How does a small antibody domain hold a surface that mixes exposed backbone, greasy side chains and charges of both signs? Any group it buries must earn back the water it displaces. Here the surface belongs to a bacterial tRNA CCA-pyrophosphorylase, and the binder is a nanobody. All structures and outcomes below come from a computational model: plausible predictions, unchecked by experiment.

Target: MAGHQLLGLGKRDEFLHGLCTPGVRGDGLSVMLWPQPEPTVEDTMTPAGAAPTQICGLSLDDFLVRMEEFHGHASPGVTMGGFMVDAAWRQLGDAPYLNAAVETVVCLPDAVQMLTPCTLGNGFLQVLDWGKFALTLYDRKSLQGARAWLDVSRLEDYPLVANWYLRRPENQAVEKDEVVRAILAGGHGLVRVRPVRMRAGLKDQDKVPTTACPACGEYHPQRQGTLCPACAGQAYYDL

Starting nanobody: EVQLVESGGGVVQPGGSLRLSCVASRISVRLSLIAWYRQTPGNQRDWLATIHFDGWTSYADSVKGRFTVSRDNAKNTVYLQMNSLRPEDTALYYCRDFLRGYWGQGTLVTVSS

The two are predicted to dock like this:
Amino acid sequence: MAGHQLLGLGKRDEFLHGLCTPGVRGDGLSVMLWPQPEPTVEDTMTPAGAAPTQICGLSLDDFLVRMEEFHGHASPGVTMGGFMVDAAWRQLGDAPYLNAAVETVVCLPDAVQMLTPCTLGNGFLQVLDWGKFALTLYDRKSLQGARAWLDVSRLEDYPLVANWYLRRPENQAVEKDEVVRAILAGGHGLVRVRPVRMRAGLKDQDKVPTTACPACGEYHPQRQGTLCPACAGQAYYDL
Amino acid sequence: EVQLVESGGGVVQPGGSLRLSCVASRISVRLSLIAWYRQTPGNQRDWLATIHFDGWTSYADSVKGRFTVSRDNAKNTVYLQMNSLRPEDTALYYCRDFLRGYWGQGTLVTVSS
Repeated sequence: MAGHQLLGLGKRDEFLHGLCTPGVRGDGLSVMLWPQPEPTVEDTMTPAGAAPTQICGLSLDDFLVRMEEFHGHASPGVTMGGFMVDAAWRQLGDAPYLNAAVETVVCLPDAVQMLTPCTLGNGFLQVLDWGKFALTLYDRKSLQGARAWLDVSRLEDYPLVANWYLRRPENQAVEKDEVVRAILAGGHGLVRVRPVRMRAGLKDQDKVPTTACPACGEYHPQRQGTLCPACAGQAYYDL
Repeated sequence: EVQLVESGGGVVQPGGSLRLSCVASRISVRLSLIAWYRQTPGNQRDWLATIHFDGWTSYADSVKGRFTVSRDNAKNTVYLQMNSLRPEDTALYYCRDFLRGYWGQGTLVTVSS
């Protein structure tokens, strides 16, 4: 029993556990006649010595440092999440009321909170415990969004990434940093992104009236019923 | 209606310093990703530095240690402090709002003897 219970109690979902593990364990002068760059030319005529790969405006080295500082260790899941946030944000564009939704509790919430102003606590990040490795950036007023997920068809070109993502036995012998480097090599090419329209009502309704639990006296949302969840048998602790 | 206005460019001798400013209107630099770029004739715009919403910074290797990006939220302004300037730093300098893709008009920096 210990193995099943421990995986559920003190650790993230076993399906995604290997995706996110503790690391090692991070002016103004007159306009000259120089050509003004055209927005569309940035993608076509890059000379040799092309611009460095970036994640949300960070160099890859600085992204890795920020990841270790924020997440606490090198993580394939947070690294992949970085490219997913970047791809979704580039697709979404102008979003003055930026919000985020992640479809898993593992790694991706940290990628969003590390790279955007959206946090769980400020209410701009919703975490859906579906165990799907996907996220959406959206504007909470226009309801336009961009959903990013992994392109499984491309993962087989990057065996270390595929083995990590699909939780193949081969991944158990591979150092996390090696998987991170493989993800960096695949970069944005591993990610699919698509425009989506958000449905209304995604946010939690926890701002409903509260009432005192008759068993413990603590206040809880009325919609949960007469007893709070702990007193109704859902406590995660013993007294 | 978003506007980014660069200023502070000029002519300076090698080894000198300049401070560029990027004043934003209709957006908050605190909630944006503002980056500095430069362009020489016939070349693509090169990324130089980014400042994130929480003050985290990132630099291109070519300017690391010589350039510093910073922000004053009260003035809605992002700065680029350029020290130990070299002739190859001569360029038209732009700030960019990453989220909106807008570019300013640029400010010219000339480093010459």

Numbering is sequential along each chain, not by an antibody scheme, and residues are the binder's unless marked as the target's. Each mutant is compared with the working design, the best so far, which begins as the starting nanobody.

With His52→Gln/Arg100→Tyr, does the binder become less sticky toward the target?

Result: Yes, it is predicted to be far less sticky, and is dropped. In CDR2, His52 hydrogen-bonds to the backbone of target Cys56 and rests against target Leu58 and Leu115. In CDR3, Arg100 forms a salt bridge with target Asp94. The mutant has no reliable placement, so either loss could be responsible.

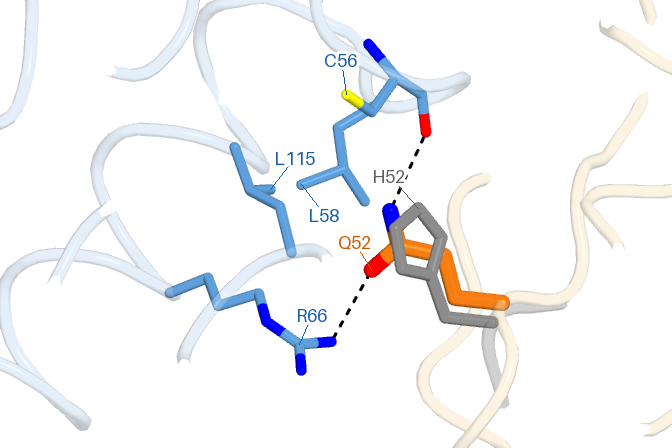
His52→Gln near target Cys56, Leu58, Arg66 and Leu115, with the old side chain gray, the new one orange and target residues blue. Each close-up shows one of several predicted models, with close polar atoms joined by dashes; a bond that most other predictions lack is treated as absent in the text.

Should Leu31→Met/Phe98→Tyr go into the affinity-maturation round?

Result: Yes; it seems to boost predicted binding greatly, and becomes the working design. In CDR1, Met31 settles against target Pro117, which leucine only grazes. Tyr98 keeps phenylalanine's contact with target Arg90, reaches target Cys56 and Gly57, and hydrogen-bonds to target Asp86. The binder also shifts, and either edit may contribute.

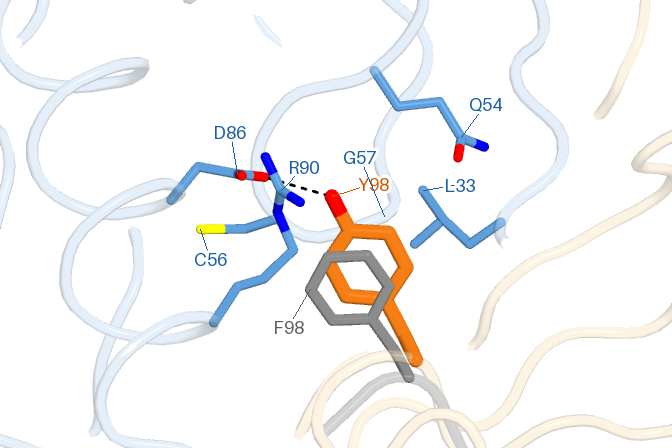
Phe98→Tyr near target Cys56, Gly57, Asp86 and Arg90.

What would you expect from Met31→Thr/Tyr98→Asp?

Result: Expect much weaker binding, likely; neither edit is kept. Thr31 leaves target Pro117. Asp98 gives up the ring's packing and the bond to target Asp86, making only a backbone hydrogen bond with target Arg90. An acid near target Asp86 may be repelled. As the binder moves, Trp47 and Trp56 also lose contacts.

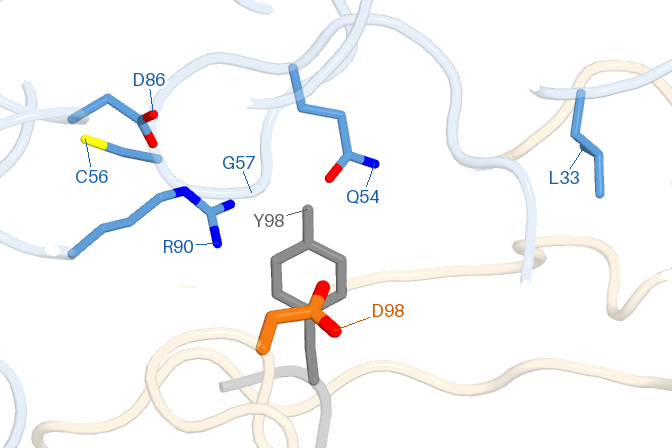
Tyr98→Asp near target Cys56, Gly57, Asp86 and Arg90.

With Tyr98→Glu/Gly101→Pro, does the binder lose stickiness?

Result: Yes, a great deal in the model, so the working design stands. Glu98 merely brushes target Arg90, and Ser58 loses a hydrogen bond to target Ser59. Position 101 has no lasting contact either way, though proline could constrain CDR3. Neither acid at 98 finds a salt bridge with the nearby arginine.

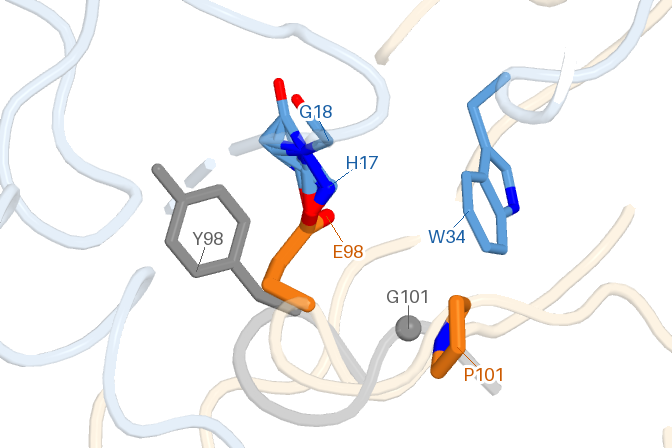
Tyr98→Glu/Gly101→Pro, shown with target His17, Gly18 and Trp34.

Does Thr50→Gln/Tyr59→Val belong in the maturation round?

Result: No; it seems to undermine predicted binding severely, and the model cannot place the mutant with confidence. Thr50 lies against target Gly57 and hydrogen-bonds to its backbone, a close fit that longer glutamine may spoil. Tyr59 bonds to target Asp62 through its own backbone, which valine could in principle also do.

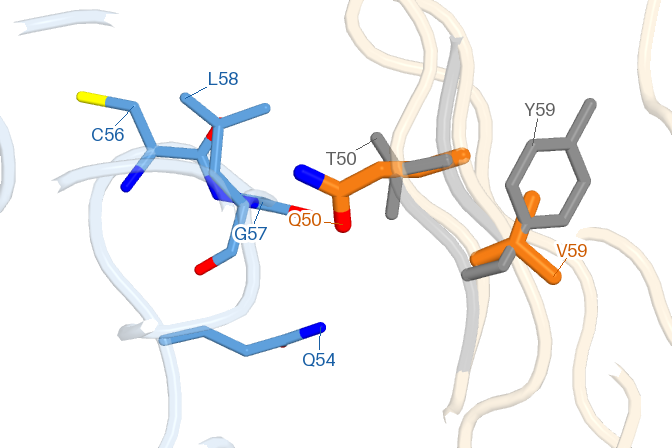
Thr50→Gln/Tyr59→Val near target Gln54, Cys56, Gly57 and Leu58.

What would you expect if Leu33→Phe/Tyr98→Ile were tested against the target?

Result: Probably weaker binding, so both edits are left behind. In CDR1, Phe33 keeps leucine's contact with target Cys56 and adds target Trp89. Ile98, however, only skims target Gly57 and Arg90 and cannot bond to target Asp86. That loss may outweigh the gain, or the larger ring at 33 may itself fit poorly.

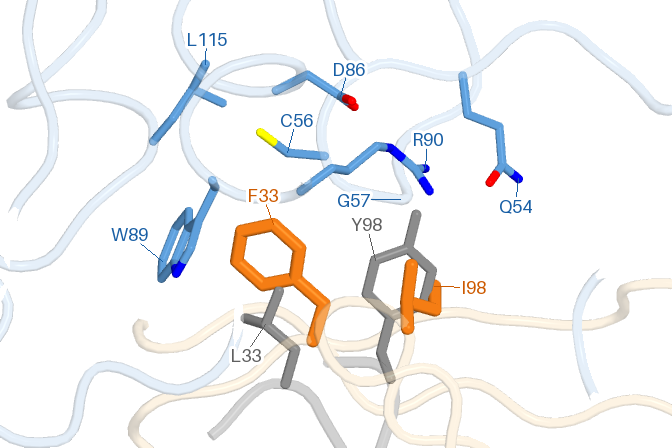
Leu33→Phe/Tyr98→Ile near target Cys56, Asp86, Trp89 and Arg90.

Does His52→Leu/Arg100→Ile make the binder less sticky?

Result: No, it is predicted to become stickier, and is the new working design. Leu52 stays against target Leu58 and trades target Leu115 for target Arg66. Ile100 gives up the salt bridge but lies against target Gly93 and Asp94. In the shifted pose, Leu33 reaches target Trp89, Leu99 reaches target Arg90, and Trp56 hydrogen-bonds to target Glu69. Better nonpolar packing plausibly repays the lost charge pair.

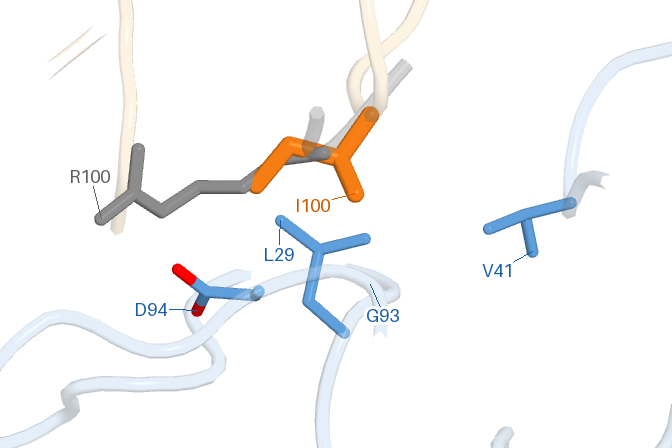
Arg100→Ile near target Gly93 and Asp94.

Should Leu33→Val/Leu99→Arg go forward to maturation?

Result: Optional; predicted binding seems unaffected, and the working design stays. Shorter Val33 keeps target Trp89 but loses target Cys56. Arg99 exchanges leucine's packing on target Trp89 and Arg90 for a hydrogen bond between its backbone and that of target Ala95. New hydrogen bonds from Tyr98, and Phe53 meeting target Met114, may offset the losses.

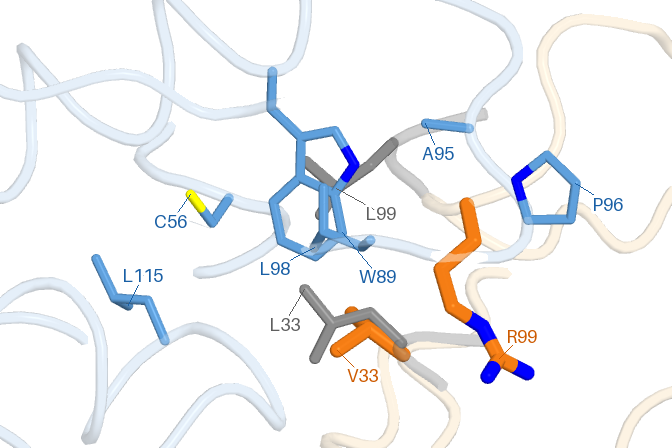
Leu33→Val/Leu99→Arg near target Cys56, Trp89 and Ala95.

What should we expect of Arg30→Asn/Leu33→Asp?

Result: Much weaker binding, likely, with no dependable pose; the mutant is discarded. Arg30 has no stable target contact, whereas Leu33 sits against target Cys56 and Trp89. Putting a carboxylate on that nonpolar patch is the likelier cause, since it would shed water without gaining a charged partner.

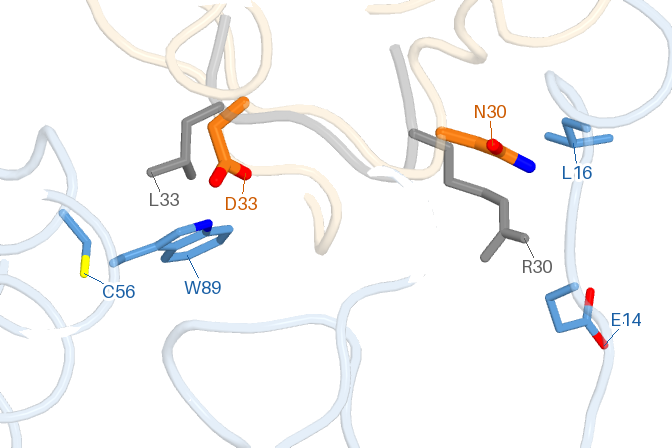
Arg30→Asn/Leu33→Asp, shown with target Glu14, Leu16, Cys56 and Trp89.

With Met31→Val/Tyr102→His, is the binder less sticky?

Result: No, about equally sticky in the model, and the edits are not adopted. Val31 covers target Pro117 as methionine does, suggesting that a smaller nonpolar group suffices. Tyr102, in CDR3, hardly meets the target, so little is lost when histidine makes no regular contact.

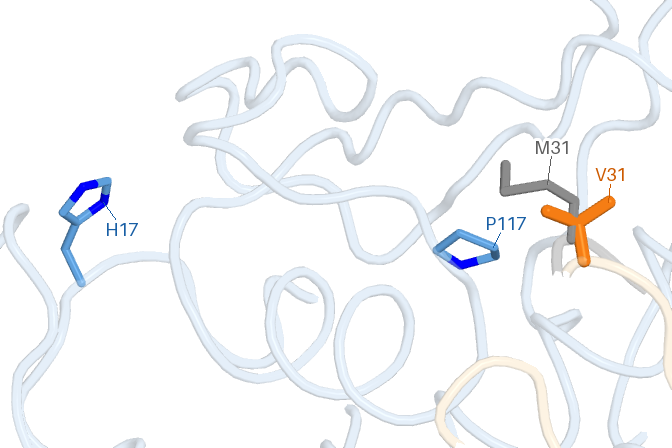
Met31→Val near target His17 and Pro117.

Should Thr50→Val/Trp56→Glu enter the maturation round?

Result: No; predicted binding falls sharply, and no convincing pose emerges. Valine has threonine's shape but lacks the hydroxyl to bond with the backbone of target Gly57. In CDR2, Trp56 spreads over target Leu58, Asp62, Val65 and Arg66 and hydrogen-bonds to target Glu69. Glutamate would replace that broad ring with a negative charge near two acids. Either edit could be enough.

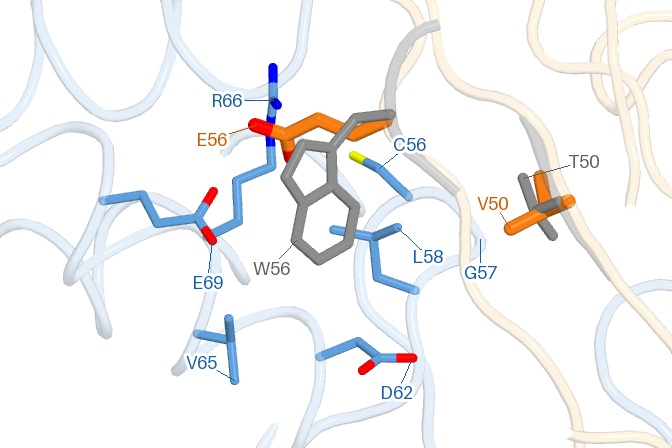
Thr50→Val/Trp56→Glu near target Gly57, Asp62, Arg66 and Glu69.

What would you expect if Tyr59→Phe/Tyr98→Ala were applied?

Result: Expect stronger binding, probably; this becomes the working design. Phe59 makes a backbone hydrogen bond to target Asp62, which Tyr59 by now scarcely reaches. Ala98 surrenders tyrosine's packing on target Gln54, Cys56, Gly57 and Arg90, and its hydrogen bond to the last. Yet Leu99 gains target Cys56 and a backbone bond to target Arg90, which Ile100 now also touches. Removing the ring may let CDR3 settle differently, though the credit cannot be divided.

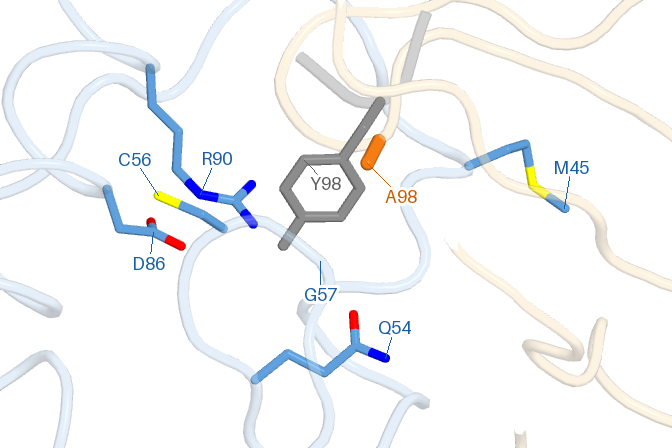
Tyr98→Ala near target Gln54, Cys56, Gly57 and Arg90.

Does Leu52→Ser/Ile100→Arg leave the binder less sticky?

Result: Yes, far less by prediction, so it is set aside. Ser52 loses leucine's hold on target Leu58 and Arg66, and Trp56 loses its bond to target Glu69. Arg100 restores the salt bridge to target Asp94 but leaves target Arg90. Since earlier working designs tolerate Arg100, suspicion falls mainly on the small, polar serine.

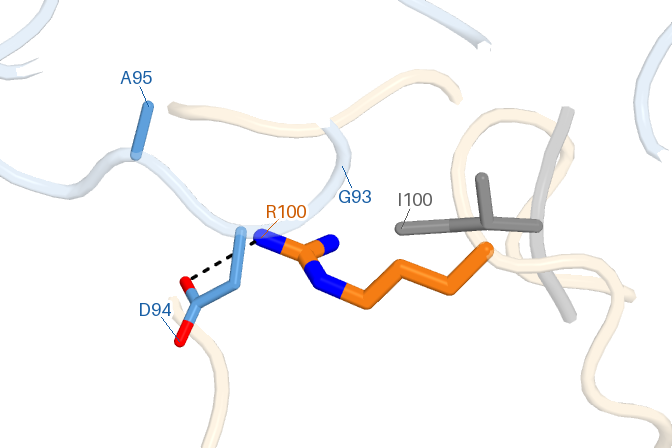
Ile100→Arg near target Gly93, Asp94 and Ala95.

Is Phe53→Pro/Tyr102→Phe one for the maturation round?

Result: No; it seems to damage predicted binding badly, leaving the pose uncertain. Phe53 covers target Leu115, Thr116 and Pro117. Proline removes that ring and restricts the CDR2 backbone, which probably matters more than a lost hydroxyl on Tyr102, a residue only glancing off target Glu42.

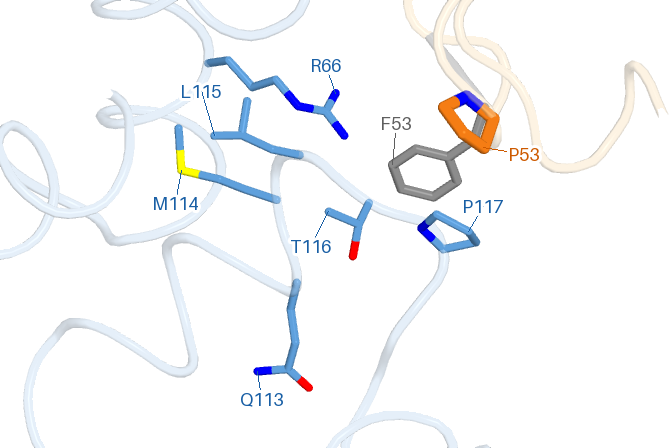
Phe53→Pro near target Leu115, Thr116 and Pro117.

What would you expect with Trp56→Gln/Gly101→Arg?

Result: Likely much weaker binding, without a trustworthy pose; the working design is unchanged. Glutamine can donate a hydrogen bond, but cannot match tryptophan's coverage of target Leu58, Asp62 and Arg66. Gly101 has no lasting contact, although its flexibility may matter, as both mutants that replace it fare poorly.

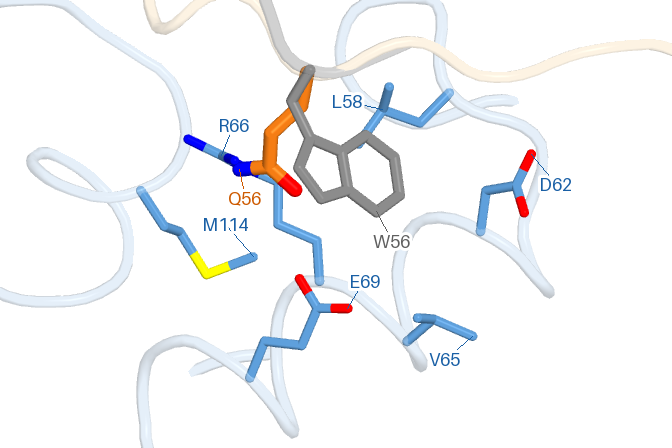
Trp56→Gln near target Leu58, Asp62, Arg66 and Glu69.

With Leu52→Arg/Leu99→Asp, does the binder become less sticky?

Result: Yes, drastically so in the model, which finds no firm placement; neither edit is kept. Arg52 would bring positive charge to where leucine meets target Leu58 and Arg66. Asp99 would put an acid where leucine meets target Cys56, Trp89 and Arg90. An earlier mutant tolerates Arg99, so charge alone is unlikely to be the problem at that position.

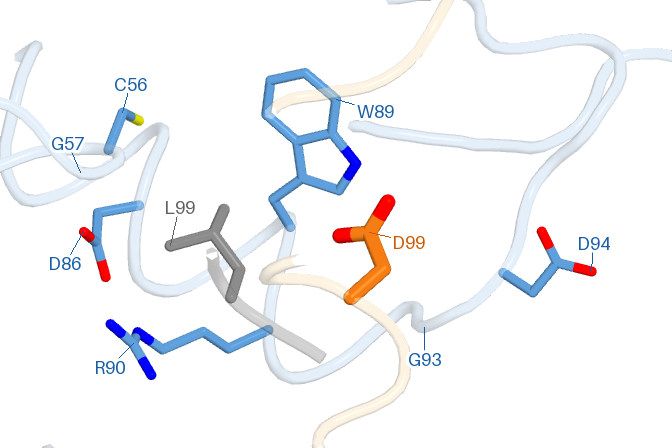
Leu99→Asp near target Cys56, Asp86, Trp89 and Arg90.

The best design overall carries Leu31→Met/His52→Leu/Tyr59→Phe/Phe98→Ala/Arg100→Ile. It is predicted to bind far better than the start, with a confidently modelled interface.

Final nanobody: EVQLVESGGGVVQPGGSLRLSCVASRISVRMSLIAWYRQTPGNQRDWLATILFDGWTSFADSVKGRFTVSRDNAKNTVYLQMNSLRPEDTALYYCRDALIGYWGQGTLVTVSS

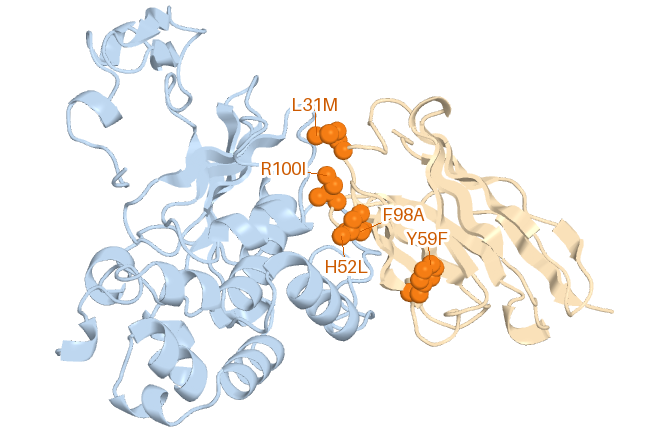
The final complex, with the target pale blue, the binder pale orange and side chains that differ from the start as orange spheres.

So what does this target want? Because edits come in pairs, the preferences at single positions are inferences. The predictions favor a CDR2 with Thr50's hydroxyl at the backbone of target Gly57, leucine at 52 against target Leu58, an aromatic ring at 53 over target residues 115 to 117, and tryptophan at 56 reaching target Glu69. Around these, Asp54 pairs with target Arg66, while Ser58, Lys64 and the backbone of Phe59 engage target Asp62.

They also favor nonpolar side chains at 31, for target Pro117, and at 33, modest in size, for target Trp89. In CDR3, alanine at 98 works alongside Leu99 and Ile100, which line target Trp89, Arg90, Gly93 and Asp94. They disfavor acids at 33, 56, 98 and 99, glutamine, serine or arginine at 52, and replacing Thr50, Phe53, Trp56 or possibly Gly101. Charged as this surface is, the model's improved designs gain mostly close packing.